Design review of a nanobody against sarcosine oxidase subunit gamma

The target was the gamma subunit of sarcosine oxidase from Cocleimonas. Its site combined a loop and strand near the N terminus with one face of the C-terminal helix, forming a hydrophobic patch bordered by polar and charged residues. The binder was a 119-residue nanobody. Every structure was computed, and every effect reflects a predicted interface score rather than a measurement.

Target sequence: MSNFKLTAQTPLNGFDQNFGSASDGIKVSELLGHSLVSMAMPDDQKDALAKNIKAAYDVNLPEIGKFTASTVDNTRILRLQQEQCFVLFENKAANEANDTSSNAVPHIREKTKDAAYLSDQSDSWVMLKLSGKNVKTALERVCPIDLQPPAFNTFSVTRTAMEHLSVIIMQEGENEYLLFSPRSSAKSFMHMILTSIENVS

Starting nanobody sequence: QVQLVESGGGLVQAGGTLKLSCAASGSGFIIISMAWYRQAPGKQRELVASINIFGDIEYADSVKGRFTISKDNAENTLYLRMNSLKPEDTAVYYCKAKVLRRGEWLDYWGQGTQVTVSS

Backbone model:
Amino acid sequence: MSNFKLTAQTPLNGFDQNFGSASDGIKVSELLGHSLVSMAMPDDQKDALAKNIKAAYDVNLPEIGKFTASTVDNTRILRLQQEQCFVLFENKAANEANDTSSNAVPHIREKTKDAAYLSDQSDSWVMLKLSGKNVKTALERVCPIDLQPPAFNTFSVTRTAMEHLSVIIMQEGENEYLLFSPRSSAKSFMHMILTSIENVS
Amino acid sequence: QVQLVESGGGLVQAGGTLKLSCAASGSGFIIISMAWYRQAPGKQRELVASINIFGDIEYADSVKGRFTISKDNAENTLYLRMNSLKPEDTAVYYCKAKVLRRGEWLDYWGQGTQVTVSS
């Protein structure tokens, strides 16, 4: 029997810091307490899936390059390609203390039923929340896509490369972004982000 | 400019405890990591412990289990709690910060604080 309590270590150890002044600062935090599930949409089940998603989340399936947002579990449904979405959602707080049995796939399957193929992606990605008045300026230093409206705005999501790193970027608000990058390069990703923030601060 | 000021050194008997502090001051930089080094007379400076901006910690084998490094990000202050001190821990202890400034990595050192452990 182990003498340690083991908790899942996150790629960035719960990083949460503000950089710069109160008026022009950028907040960077690792997004914790969330699960990410890949939802593949079979050709003959798209109408059933859309119905099930509407019933569960009160949102439509998004168009490619967009995400939809629901208050149910703070769920986002991201569509990066025609046949597949990502479902990002908050894990329910463990009011049953020590509940480590939560499974992201069973949770989403209750809602999609048999209309989708699901794969847990939660451990494949580091997830960052960036916010602040100058956050877009910082991101524009490393992001090759046009982040200005109307090319990119709230509810936009896309996959891109930032300095050789694969990144999914989505805009939650005027000055709020979530960024996802492969877990295996989380520290390199973070150093790139910090360098860009320092350059605009 | 980054300035590092160590404090908390002194004379202590073997088996004793000391807590070192290193206050980082200045603006226009992001601290990527901080570390404690030590240099005994006639020896080369050696790493004792380090902590980076992500909270990853490294200890020299000679101090594992006895020393604890920590950092207060709000005060930009690095600490080293030294328990079970031995005469061979006698050295000048230096604070080092690796910072990011204008896209470049720069190292800064404090002036050091003396720790003397008597038998």

Residues are numbered sequentially along each chain, without an antibody numbering scheme. In the starting model, the binder's CDR1 placed I30 against target F19 and E198. In CDR2, I53 lay against target F15, F19 and L194, F54 sat between the target's loop and helix, and D56 made polar contacts nearby. CDR3 ran along the helix through L100, R102, G103 and W105. All substitutions were in the binder, and each candidate was compared with the parent sequence, meaning the best design up to that point.

I53→L, in CDR2, gave a large predicted loss. Isoleucine had rested against the hydrophobic target residues F15, F19 and L194, whereas the leucine candidate could not be placed with confidence. The two side chains have the same size but branch differently, which suggests that shape mattered here.

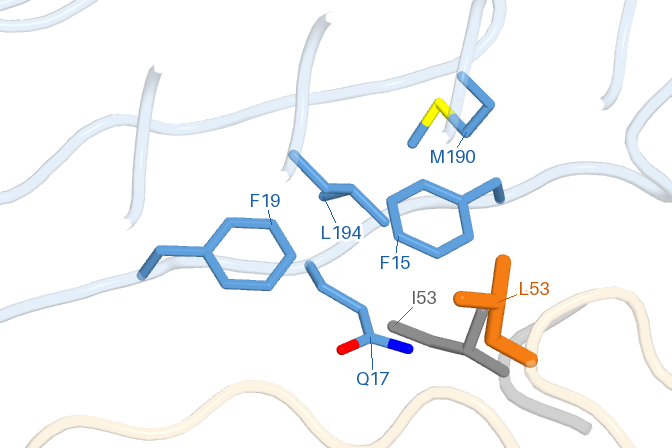
I53→L near target F15, F19 and L194, with the old side chain in gray, the new one in orange and target residues in blue. Here and below, any dashes link polar atoms that lie close in one sampled model; a bond that most other predictions lack is treated as absent in the text.

I53→T was also far inferior by the score, and no reliable pose emerged. Threonine keeps the branch at the beta carbon but is shorter and carries a hydroxyl, probably a poor match for the target's two phenylalanines and leucine.

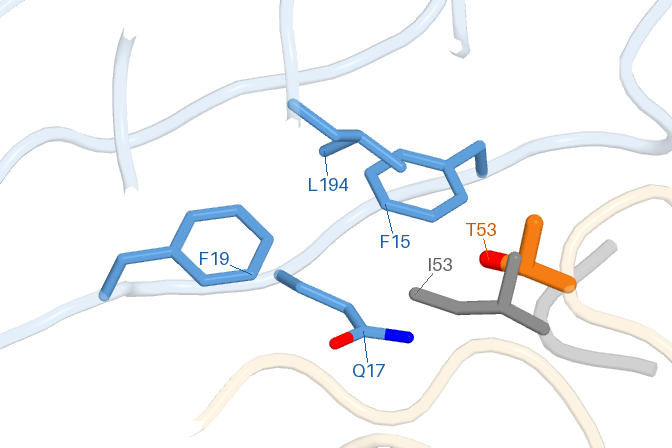
I53→T with target F15, Q17, F19 and L194.

In CDR1, I30→L strongly underperformed in silico. I30 had touched target F19 and E198, spanning strand and helix, and with leucine the binder's placement became uncertain. Hydrophobicity alone was apparently insufficient at this position too.

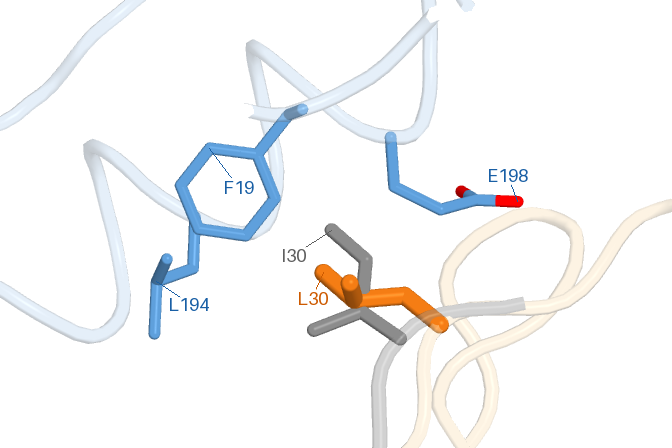
I30→L beside target F19, L194 and E198.

D56→Y, in CDR2, was predicted to be deleterious. Aspartate had formed a hydrogen bond to target N13 and a salt bridge with target K187. The tyrosine candidate had no dependable pose, plausibly because a bulky, neutral ring could not replace that charge pair.

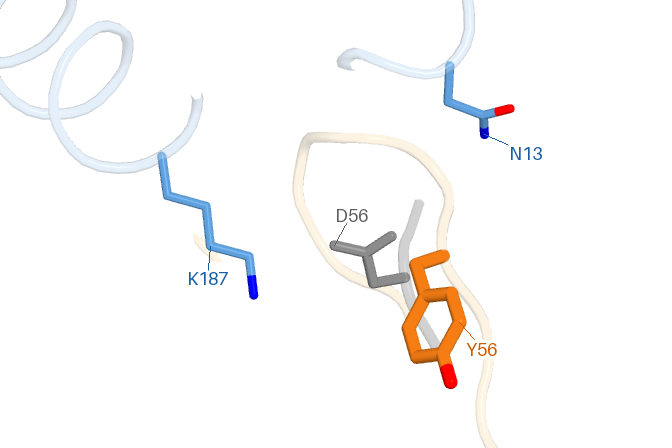
D56→Y with target N13 and K187.

The predicted effect of I30→V + I32→Q, both in CDR1, was strongly negative. Valine shortened the side chain that met target F19 and E198, while glutamine put a polar amide where I32 had grazed target H191 and L194. The complex was not modelled confidently, and either substitution could have been responsible.

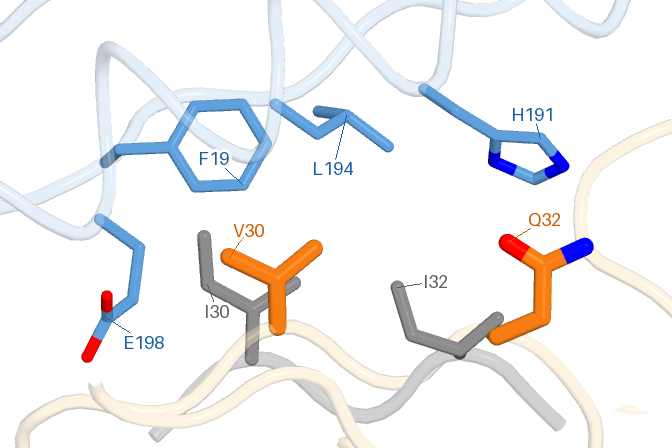
I30→V + I32→Q with target F19, H191, L194 and E198.

R102→H, in CDR3, was predicted to be neutral, and the parent sequence was retained. Histidine made the same backbone hydrogen bond to target E198 as arginine had. A contact made through the main chain would explain why the side chain could be exchanged.

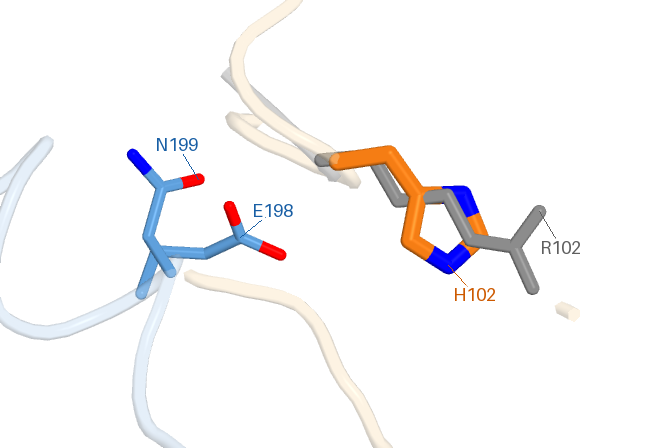
R102→H near target E198 and N199.

I30→G + I53→Y produced a large predicted loss. Both isoleucines had leaned on target F19, and without them no convincing pose was found. Glycine removed one side chain and tyrosine may have crowded the space around the other, but the two effects could not be separated.

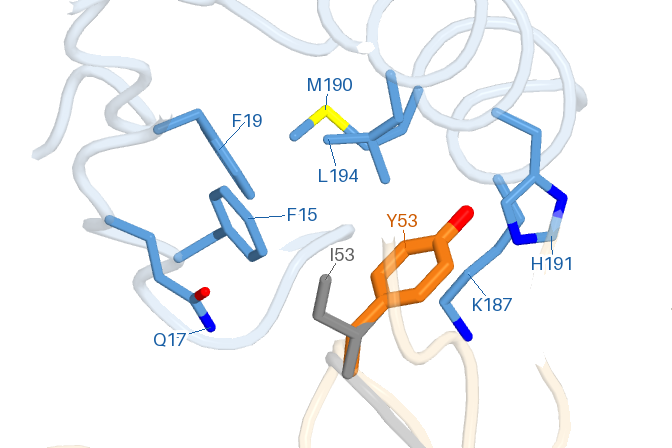
I53→Y laid onto the earlier design's pose, with surrounding target residues including F15, F19 and L194.

I53→V was far inferior to the parent sequence by the score. Valine is hydrophobic and beta-branched, only one carbon short of isoleucine, yet the fit against target F15, F19 and L194 gave way to an uncertain placement. Taken with leucine and threonine, this suggests that the position needed both the reach and the branching of isoleucine.

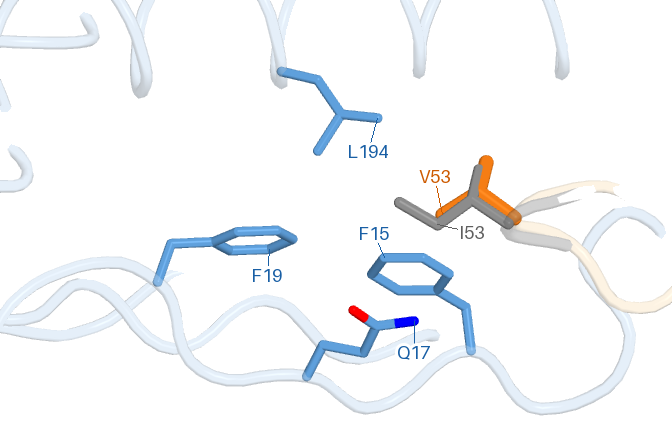
I53→V among target F15, Q17, F19 and L194.

I30→V + F54→H underperformed by a wide margin in silico. Binder F54 had contacted target L12, F15, K187, M190 and H191, with a backbone hydrogen bond to target N13. The smaller, more polar histidine may have suited this largely nonpolar cleft poorly. However, the candidate lacked a reliable pose and also shortened binder I30, so the cause remained open.

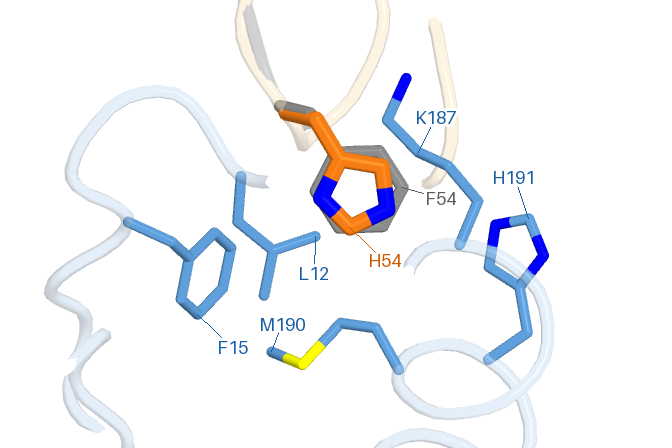
F54→H laid onto the earlier design's pose, with target L12, F15, K187, M190 and H191.

R101→N, in CDR3, left the score essentially unchanged and was not adopted. Arginine and asparagine each only brushed target E198, so the positive charge seemed to contribute little despite the nearby acid.

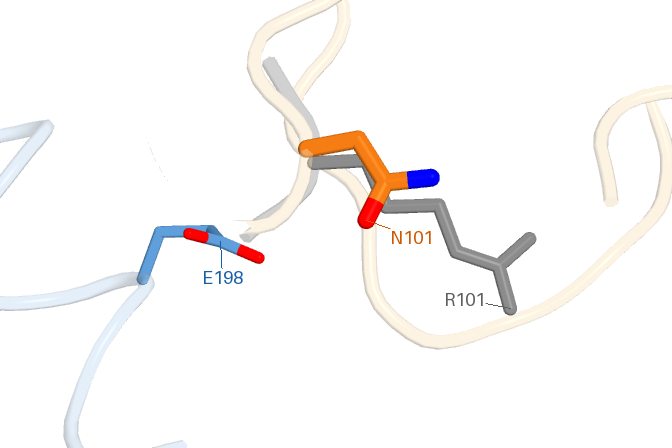
R101→N beside target E198.

I32→L + R101→T gave a predicted gain and became the parent sequence. Before and after, binder position 32 made only marginal contact with target H191 and L194, as did position 101 with target E198. The contacts did not explain the gain, and neither substitution was tested alone.

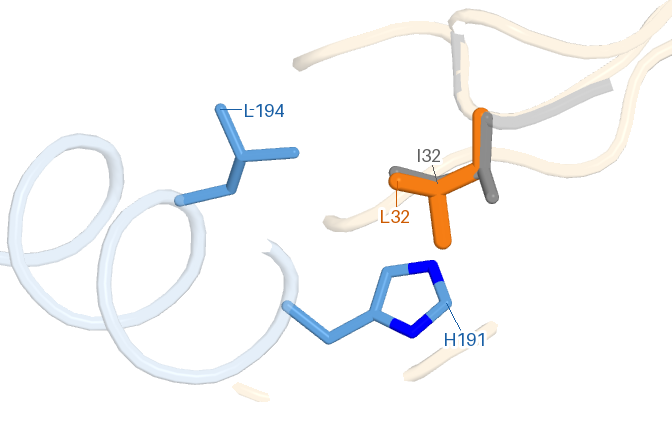
I32→L near target H191 and L194.

D56→T was predicted to be strongly deleterious. The aspartate's bonds to target N13 and K187 were replaced by no arrangement that could be trusted. Threonine can form hydrogen bonds but, like tyrosine, has no negative charge, which points to a role for the carboxylate.

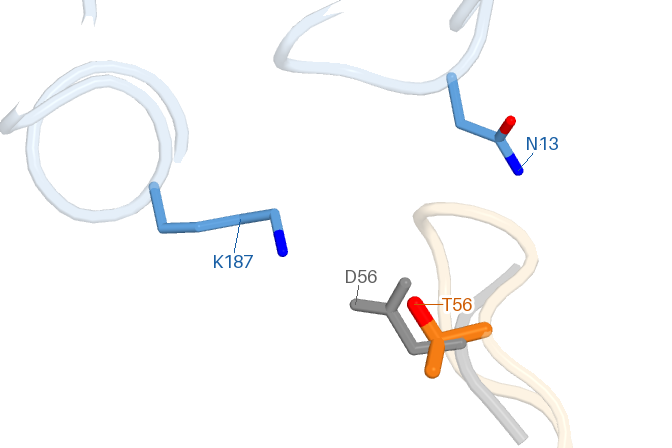
D56→T beside target N13 and K187.

For D56→R + G103→D, the predicted loss was large, and the binder's position was left unresolved. Arginine put a positive charge where aspartate had paired with target K187. The other substitution added an acid at the CDR3 glycine whose backbone had bonded to target E198. Either could have caused repulsion between like charges.

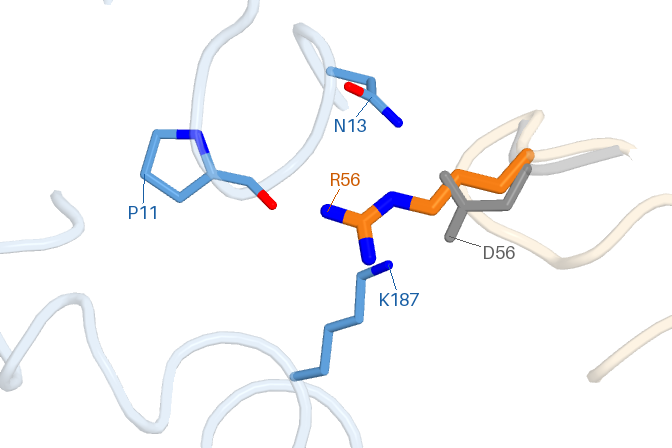
D56→R laid onto the earlier design's pose, with target P11, N13 and K187.

F54→H + T101→R was far inferior by the score and gave no trustworthy pose. It replaced the phenyl ring between the target's loop and helix and restored the original arginine at the fringe near target E198. Histidine seemed the likelier cause, given how extensively F54 met the target, but it was never tested in isolation.

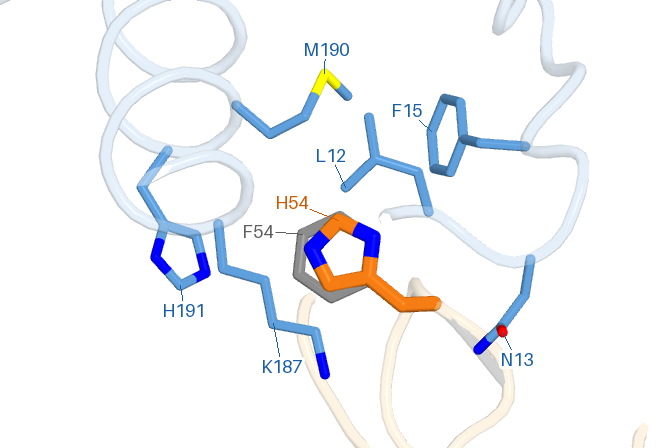
F54→H laid onto the earlier design's pose, with target L12, N13, F15, K187, M190 and H191.

W105→D, in CDR3, outperformed the parent sequence in silico and was carried forward. Tryptophan had simply rested on target H191, whereas aspartate kept that contact and added a hydrogen bond to it. Elsewhere, binder F54 lost its contact with target H191, and binder L100 its contact with target E198. A small polar partner for the histidine appears to have outweighed those losses.

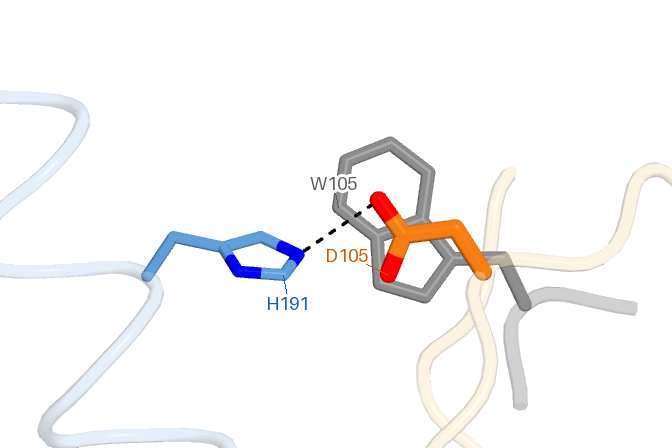
W105→D with target H191.

The predicted effect of L100→I, also in CDR3, was positive, and the substitution joined the parent sequence. Leucine had been lying against target L194 and T195. Isoleucine kept both contacts and recovered the one with target E198, while binder L32 settled against target H191. Moving the branch closer to the backbone may have let both loops fit the helix more snugly.

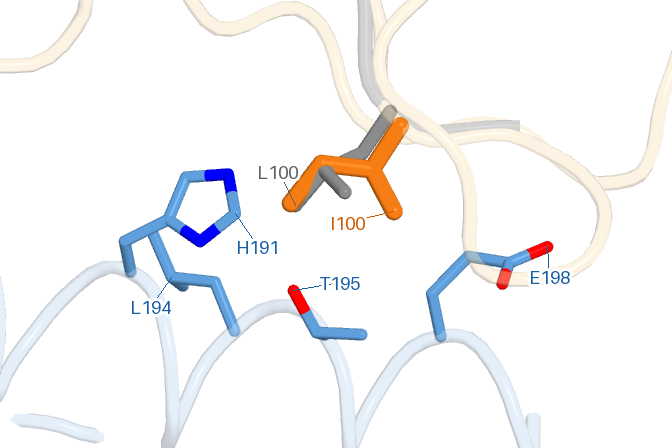
L100→I with target H191, L194, T195 and E198.

F54→L, in CDR2, resulted in a predicted loss. Leucine still met target L12, F15 and K187 and made a backbone hydrogen bond to target N13, but it lacked phenylalanine's contact with target M190. The larger ring probably filled the cleft more completely.

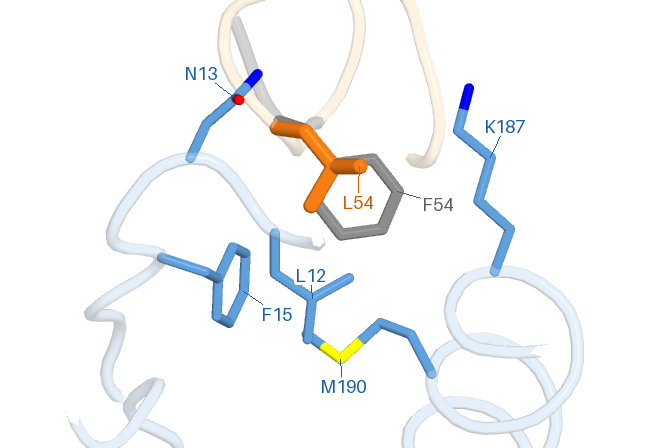
F54→L among target L12, N13, F15, K187 and M190.

G28→E + G103→K underperformed in silico. In CDR1, position 28 remained at the very edge of contact with target E198. In CDR3, K103 held no consistent target contact, and the backbone hydrogen bonds from positions 102 and 103 to target E198 were both lost. Binder R102 bonded to the backbone of target S201 instead. Disturbance of the glycine-containing turn is a plausible explanation, although neither substitution was isolated.

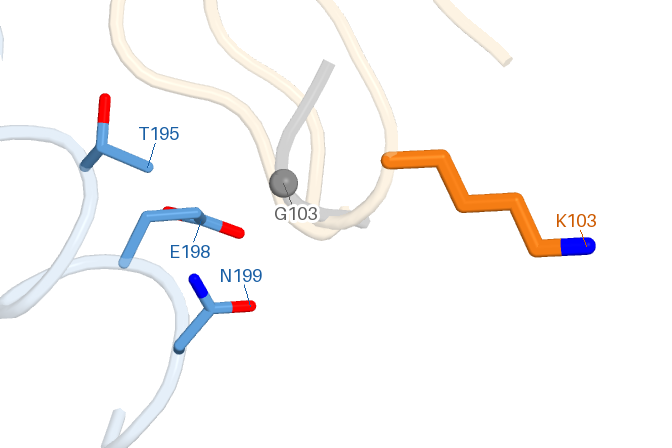
G103→K near target T195, E198 and N199.

The best design overall carried I32→L + L100→I + R101→T + W105→D. It was far superior to the starting nanobody by the score, and its interface was predicted with moderate confidence.

Final nanobody sequence: QVQLVESGGGLVQAGGTLKLSCAASGSGFIILSMAWYRQAPGKQRELVASINIFGDIEYADSVKGRFTISKDNAENTLYLRMNSLKPEDTAVYYCKAKVITRGEDLDYWGQGTQVTVSS

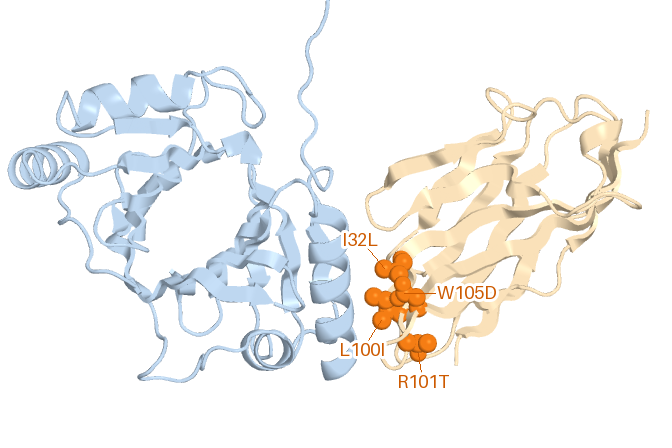
The final complex, with the target in pale blue, the binder in pale orange and the side chains that differ from the start as orange spheres.

For this target, the predictions favored a closely fitted hydrophobic core in the binder. I30 met target F19 and E198, I53 met target F15 and F19 with a backbone hydrogen bond to Q17, and F54 filled the cleft formed by target L12, F15, K187 and M190. Beside that core, they favored an acid at binder position 56, paired with target N13 and K187. Along the helix, they favored beta-branched I100 against target L194, T195 and E198, a small hydrogen-bonding D105 at target H191, and a CDR3 turn offering the backbone of positions 102 and 103 to target E198. Binder L32, which ended up against target H191, and T101 were supported only as a pair.

The predictions argued against even conservative substitutions at binder I30 and I53, a smaller side chain at F54, and removal of the charge at D56. Charged replacements for G103 also looked unfavorable, though they were seen only alongside other substitutions. Positions 101 and 102 tolerated the single substitutions tried, and the predicted gains came from adjusting residues facing the target's helix while leaving the core side chains in place.